Q: The target is aldoketomutase from Enterobacterales.

Target sequence: MRLLHTMLRVGDLQRSIDFYTKVLGMKLLRTSENPEYKYSLAFVGYGPETEEAVIELTYNWGRG

Starting minibinder sequence: LSEEQERALAEFARRYGGSPREVRRLVRAVMRLFRRLTRVTSYSEAIRISTEMVEALAYLLGEIRTYELVFEDGGREVVMPFKVDPRRFRRQ

Co-folded model of the target and the binder:
């Protein structure tokens, strides 16, 4: 049994990325966007997703 | 914590009105709990550790209503932080 990620919904994606990377010292692992469903994702963590649990930050466009 | 983290922590504390010492304590707790999540051996352990981590994050960042845990086997848990954190209210 392996936890892949903890998903958190955020109101400001870049501000959240800055908190996790600058204050918690994580790395920004990858980002993606889904224009069809209008959301953006950012994955942050201390190591590779293939080996360690990470944080998935989800921003729904327009919700702020 | 690195020197860069300490600077960012101090700026964060000023913005949210908290002491750098208190923010540092919570940040260290989050880091420790987060690293344990890679090594959980049961769904209940994952929920318990993630709940504690997310409660600390909610204290630092504001309200987090629900979050989700996604597992390699395809399992997904939607979790509500279960109750008001006594630390949040006793400090205020």
């Amino acid at each position: 049994m392996r936890l892949l990620h903890t998903m958190l919904r955020v109101g400001d994606l870049q501000r959240s990325i800055d908190f996790y990377t600058k204050v918690l010292g994580m790395k920004l692992l990858r980002t993606s966007e889904n224009p069809e469903y209008k959301y953006s994702l950012a994955f942050v963590g201390y190591g590779p997703e293939t080996e360690e649990a990470v944080i998935e930050l989800t921003y729904n466009w327009g919700r702020g | 914590l690195s020197e860069e983290q300490e600077r960012a922590l101090a700026e964060f504390a000023r913005r949210y009105g908290g002491s750098p010492r208190e923010v540092r304590r919570l940040v260290r707790a989050v880091m420790r709990l987060f690293r344990r999540l890679t090594r959980v051996t049961s769904y209940s352990e994952a929920i318990r550790i993630s709940t504690e981590m997310v409660e600390a994050l909610a204290y630092l960042l504001g309200e987090i209503r629900t979050y989700e845990l996604v597992f390699e086997d395809g399992g997904r848990e939607v979790v509500m932080p279960f109750k008001v954190d006594p630390r949040r209210f006793r400090r205020q």

A: The structures and binding changes for every variant are computed predictions, not measurements.

Q: What does Gln5→Tyr + Ala8→Ile + Phe12→Met do in the binder's first helix?

A: Gln5 hydrogen-bonds to the backbone of target Val23 and Leu24, Ala8 touches target Lys22 and Val23, and Phe12 rests on target Phe19. The round is computed to be neutral. Tyr5 loses those bonds, but all three residues stay against the target helix, and a new salt bridge from binder Glu4 to target Lys22 may compensate. The starting design remains the template, the best so far.

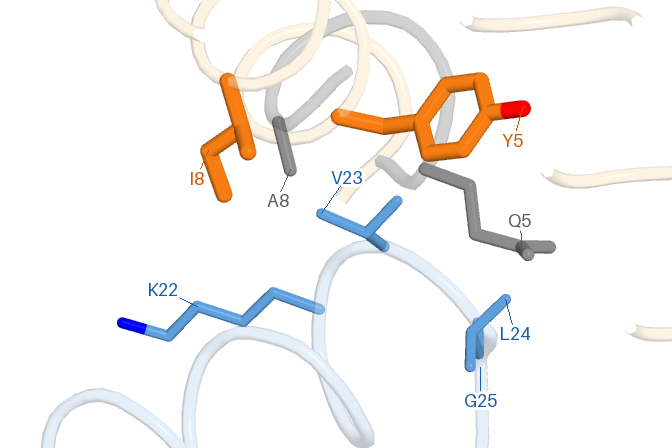
Gln5→Tyr + Ala8→Ile beside target Lys22 to Gly25, with old side chains gray, new ones orange and target residues blue. These views use one predicted model apiece and draw its polar contacts as dashes; the text counts only contacts that most of the models share.

Q: And Glu4→Ser + Tyr16→Phe + Val70→Ile + Glu72→Arg?

A: Glu4 grazes target Lys22, and Tyr16 hydrogen-bonds to target Arg15. In the binder's strand, Val70 pairs with target Leu4 and His5, while Glu72 pairs and forms a salt bridge with target Arg2. This too is computed to be neutral. The Arg15 bond and the salt bridge disappear but backbone pairing survives, suggesting that it matters more.

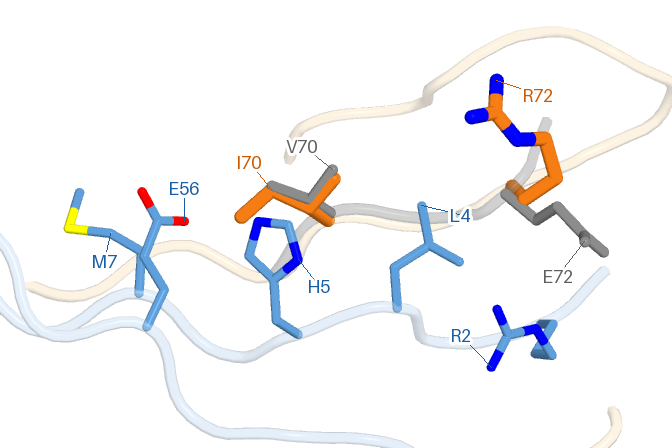
Val70→Ile + Glu72→Arg near target Arg2, Leu4 and His5.

Q: What about Leu9→Gln + Phe12→Arg + Val30→Leu + Phe34→Leu?

A: Leu9 skims target Val23, and Phe12 meets target Phe19. In the second helix, Val30 touches target Leu24, and Phe34 covers a target patch including Met26, Tyr46, Ala53 and Ile55. The set is computed to be strongly unfavorable. Leu34 keeps only Tyr46, and Arg12 brings charge against Phe19. Either could be costly.

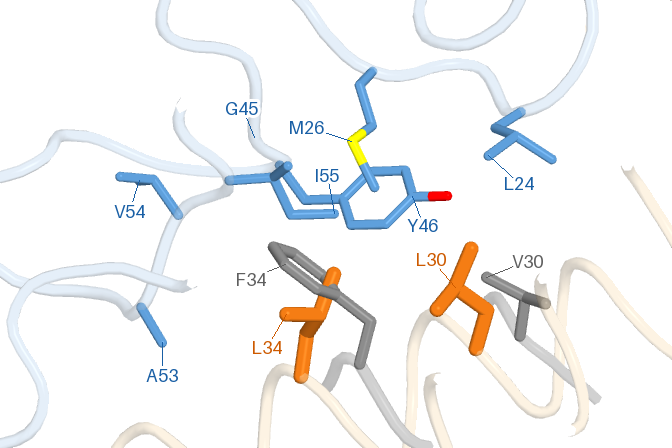
Phe34→Leu + Val30→Leu near target Leu24, Met26, Tyr46 and Ile55.

Q: How does Gln5→Glu + Met31→Lys + Thr41→Ser + Leu69→Asn fare?

A: Gln5 bonds to the end of the target helix, Met31 and Thr41 make only glancing contact, and Leu69 lies against target Leu3 and Thr6. The computed effect is strongly unfavorable. Asn69 hydrogen-bonds to Thr6, while binder Thr66 and Glu68 lose their bonds to target Arg9. A polar amide beside nonpolar Leu3 is one plausible cause.

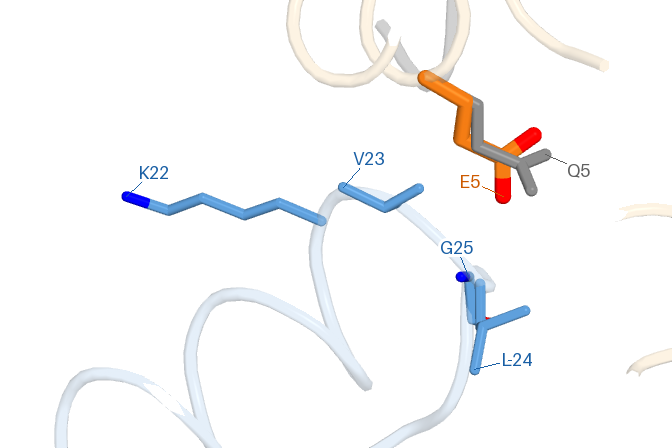
Gln5→Glu beside target Val23, Leu24 and Gly25.

Q: What happens with Met31→Asn + Leu37→Ile + Leu61→Tyr?

A: Met31 brushes target Leu24 and Tyr46, Leu37 touches target Leu3, and Leu61, in the third helix, sits on target Phe19 and Tyr20. Together the replacements are computed to be highly unfavorable. Asn31 bonds to Tyr46, Ile37 keeps Leu3, and Tyr61 shifts toward target Arg15 and Ser16. Its bulky ring may fit poorly, though the contacts give no clear explanation.

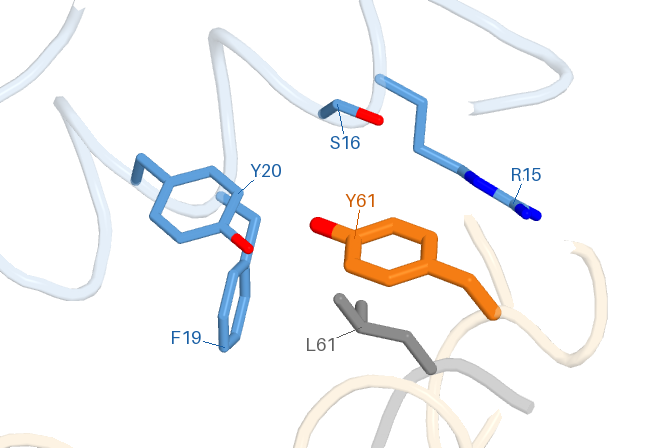
Leu61→Tyr near target Arg15, Ser16, Phe19 and Tyr20.

Q: And Val30→Arg + Leu57→Glu + Val70→Asn + Phe71→Tyr?

A: In that order, the old residues touch the target at Leu24, at Tyr20, at His5, and at Met1 and Leu3. This round is computed to be strongly unfavorable. No reliable bound arrangement emerges, so the new contacts are unknown. Placing two charges at nonpolar contacts may be responsible.

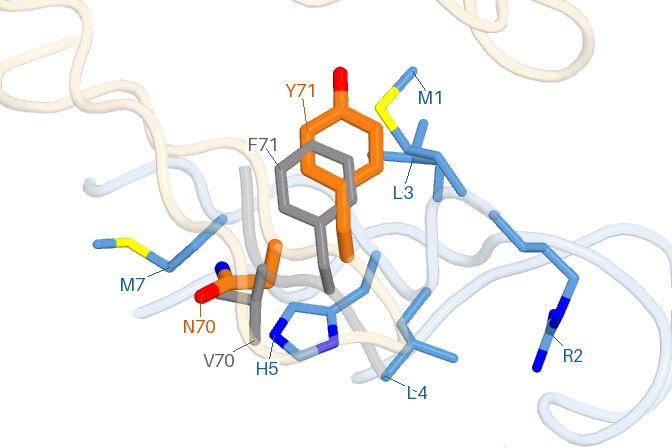
Val70→Asn + Phe71→Tyr near target Met1 to His5.

Q: What does Phe34→Gln do alone?

A: The ring covers the target patch around Met26, Tyr46 and Ile55. Its replacement is computed to be favorable, and Gln34 enters the template. It keeps those three contacts and adds a hydrogen bond to the backbone of target Ala53. Glutamine probably suits the site because it covers the patch while satisfying a polar group, which neither phenylalanine nor leucine can do.

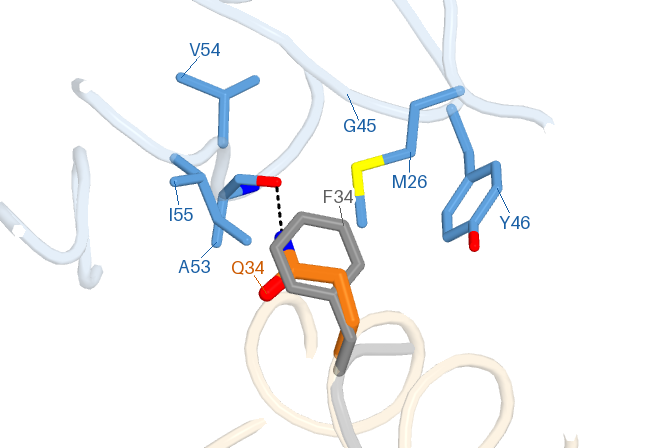
Phe34→Gln among target Met26, Tyr46, Ala53 and Ile55.

Q: How about Thr38→Ser + Leu57→Met + Glu72→Pro?

A: Thr38 touches target Glu52 and bonds to the backbone of target Ala53. Leu57 meets target Tyr20, and Glu72 pairs with target Arg2. The result is computed to be very unfavorable. Ser38 and Met57 keep their partners, but Pro72 loses both the backbone bond and the salt bridge. Since Arg72 managed without the bridge, proline's missing backbone NH is the likelier cause.

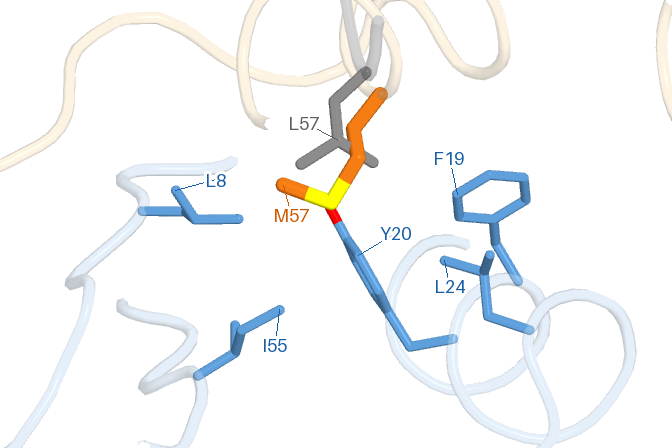
Leu57→Met near target Tyr20 and Ile55.

Q: And Thr38→Asn?

A: Thr38 contacts target Glu52 and Ala53. The swap is computed to be neutral. Asn38 makes the same contacts, so either small polar residue seems to serve.

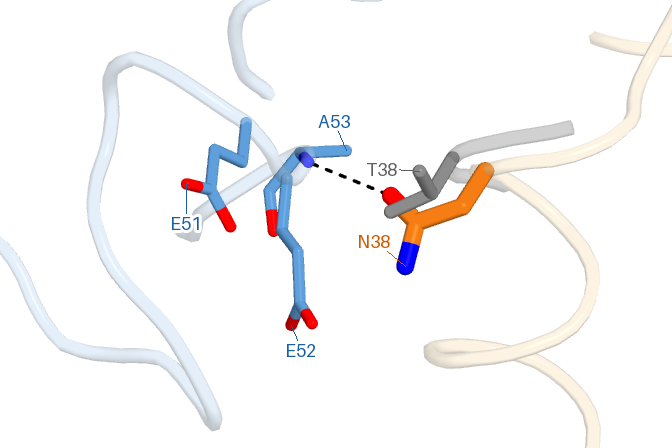
Thr38→Asn beside target Glu51, Glu52 and Ala53.

Q: What comes of Ala8→Leu + Thr66→Lys + Leu69→His + Phe71→Tyr?

A: Ala8 touches target Lys22 and Val23, Thr66 hydrogen-bonds to target Arg9, and Leu69 and Phe71 share target Leu3. The combination is computed to be strongly unfavorable. Lys66 pairs with the Arg9 backbone but brings like charges together, and His69 puts a polar ring on Leu3. Both could hurt, the latter echoing Asn69.

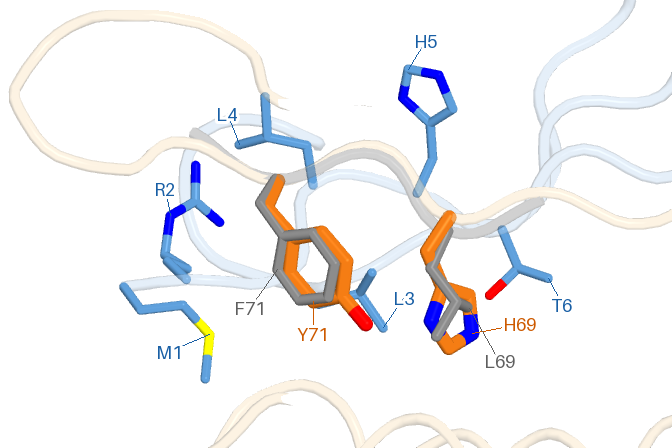
Phe71→Tyr + Leu69→His near target Met1, Leu3 and Thr6.

Q: What about Glu63→Asp, in the loop before the binder's strand?

A: Glu63 has no lasting contact with the target. Shortening it is computed to be unfavorable. Asp63 bonds to the backbone of target Gly11 and Asp12, but binder Gln34, Leu61 and Tyr67 lose target Met26, Tyr20 and Thr6, respectively. The new bonds may come at the expense of packing elsewhere.

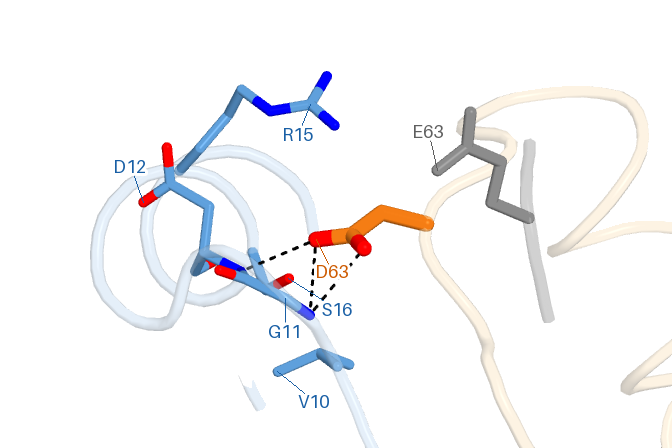
Glu63→Asp near target Val10, Gly11 and Asp12, with the old binder laid onto the new pose.

Q: And Arg65→Tyr + Glu68→Gln + Val70→Thr, along the strand?

A: Arg65 has no stable partner, Glu68 pairs with target Met7 and forms a salt bridge with target Arg9, and Val70 pairs with target Leu4 and His5. The set is computed to be favorable, and all three join the template. Backbone pairing persists, the bridge goes, and binder Val27, Ile64 and Phe71 gain contact with target Val23, Leu8 and Arg2, respectively. Other packing is lost, so the contacts do not clearly explain the gain.

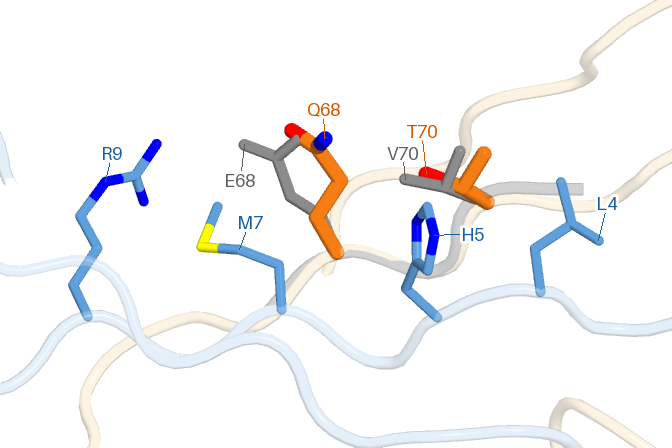
Val70→Thr + Glu68→Gln along target Leu4, His5, Met7 and Arg9.

Q: How does Tyr16→Glu + Leu61→Met + Glu63→Asp + Glu72→Asp fare?

A: In this template, Tyr16 only grazes target Arg15, and Glu63 skims target Arg9 and Gly11. Leu61 sits on target Phe19 and Tyr20, and Glu72 still engages target Arg2. Computed to be favorable, all four replacements are carried forward. Glu16 and Asp63 form salt bridges with Arg15, while Met61 lies against it and bonds to it through the binder backbone. Asp63 also bonds to target Gly11 and Asp12, and Asp72 keeps its backbone pairing. Surrounding Arg15 may explain why Asp63 is acceptable in this company, though no single replacement can take the credit.

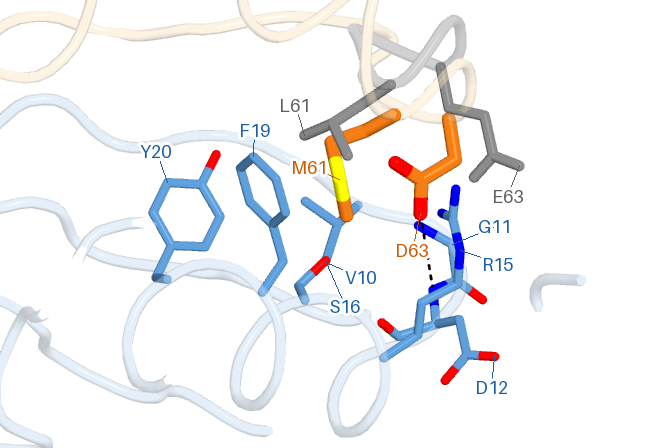
Glu63→Asp + Leu61→Met near target Gly11, Asp12, Arg15 and Phe19.

Q: What does Leu9→Gln + Phe12→Val + Glu16→Asp + Met53→Gln do?

A: Leu9, Phe12 and Glu16 engage target Val23, Phe19 and Arg15, respectively, while Met53 brushes target Thr6 and Ile55. The change is computed to be unfavorable. Val12 no longer reaches Phe19, and both salt bridges to Arg15 vanish. The shorter side chains at binder positions 12 and 16 probably lack the necessary reach.

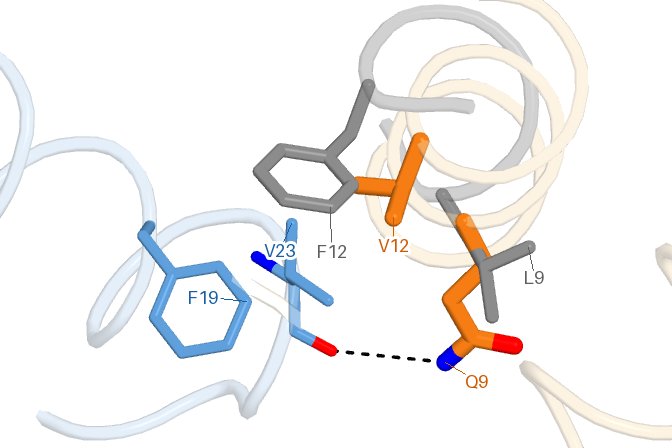
Leu9→Gln + Phe12→Val beside target Phe19 and Val23.

Q: And Val30→Ala + Thr38→Asn + Thr66→Asp?

A: Val30 touches target Leu24, Thr38 meets target Glu52 and Ala53, and Thr66 bonds to target Arg9. Computed binding is essentially unchanged, so the template stays. Asp66 gains a salt bridge with Arg9 while Ala30 nearly loses Leu24, and the two effects may cancel.

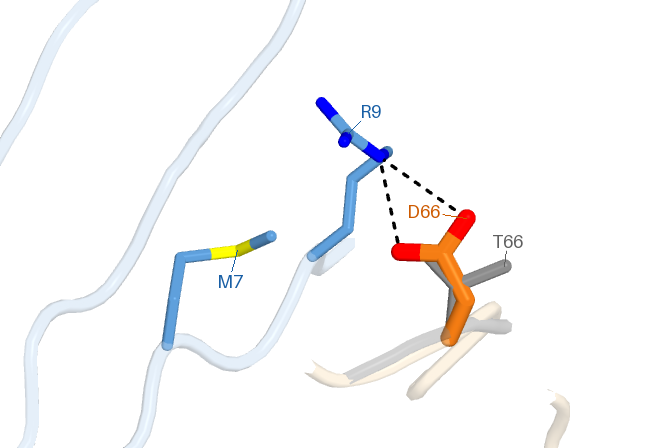
Thr66→Asp near target Met7 and Arg9.

Q: What about Thr38→Asn alone on this template?

A: Thr38 still touches target Glu52 and bonds to target Ala53. Again the replacement is computed to be neutral, presumably because Asn38 preserves both interactions.

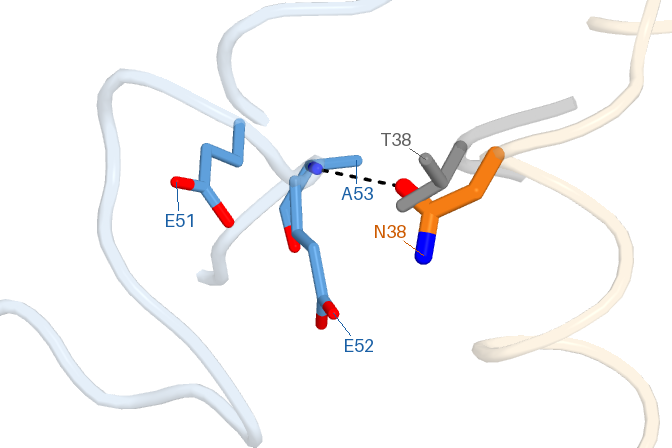
Thr38→Asn next to target Glu51, Glu52 and Ala53.

Q: How about Phe12→Ala + Leu37→Met + Gln68→Met + Asp72→Glu?

A: Phe12 rests on target Phe19 and Leu37 on target Leu3, while Gln68 and Asp72 pair with target Met7 and Arg2. This round is computed to be unfavorable. Ala12 loses contact and the other three keep their partners, which points to the missing aromatic ring as the likely cause.

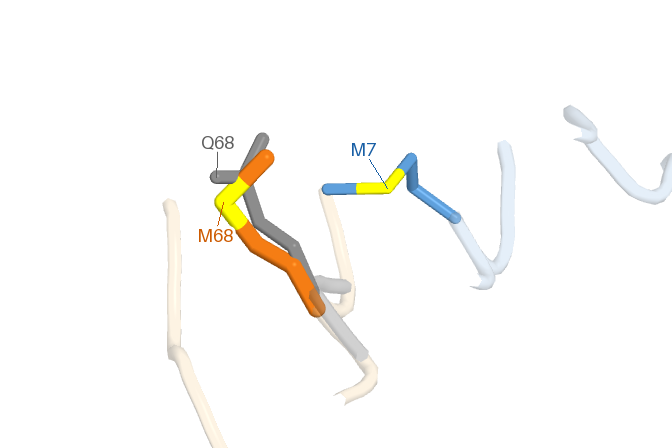
Gln68→Met beside target Met7.

Q: Which design comes out best overall?

A: It is the template carrying Tyr16→Glu + Phe34→Gln + Leu61→Met + Glu63→Asp + Arg65→Tyr + Glu68→Gln + Val70→Thr + Glu72→Asp. Relative to the start, it is computed to be strongly favorable, with a confidently predicted interface.

Final sequence: LSEEQERALAEFARREGGSPREVRRLVRAVMRLQRRLTRVTSYSEAIRISTEMVEALAYLMGDIYTYQLTFDDGGREVVMPFKVDPRRFRRQ

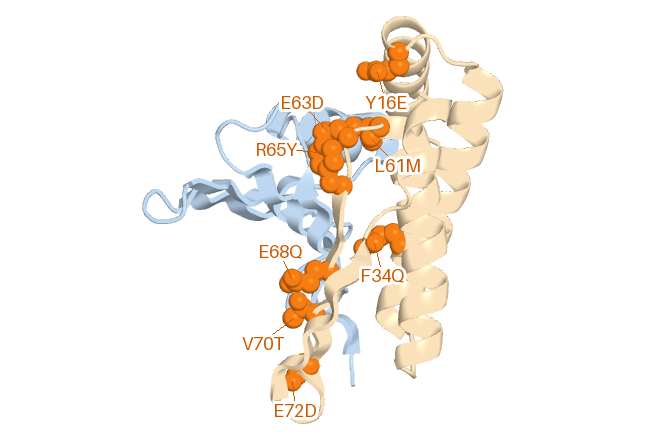
The whole final complex, with the target pale blue, the binder pale orange and side chains that differ from the start as orange spheres.

Q: What does this target want from a binder?

A: The predictions favor a binder strand, positions 65 to 72, paired with the target backbone between Arg9 and Arg2. Side chains at binder positions 68, 70 and 72 can vary while that pairing holds, and nonpolar Leu37, Leu69 and Phe71 cover target Leu3.

They also favor nonpolar cover for target Phe19, Tyr20, Val23 and Leu24, supplied by binder residues including Phe12, Val27, Leu57 and Met61. Glutamine at binder position 34 and a small polar residue at 38 satisfy the backbone of target Ala53. Binder Glu16 and Asp63, introduced together with Met61, offer negative charge to target Arg15.

The predictions argue against Asp63 on its own and, in the binder's strand, against proline at 72, polar residues at 69 and positive charge at 66. Small residues at 12, leucine at 34 and charges at 30 or 57 also look risky. Apart from Asp63, these cautions are inferred from rounds with several replacements.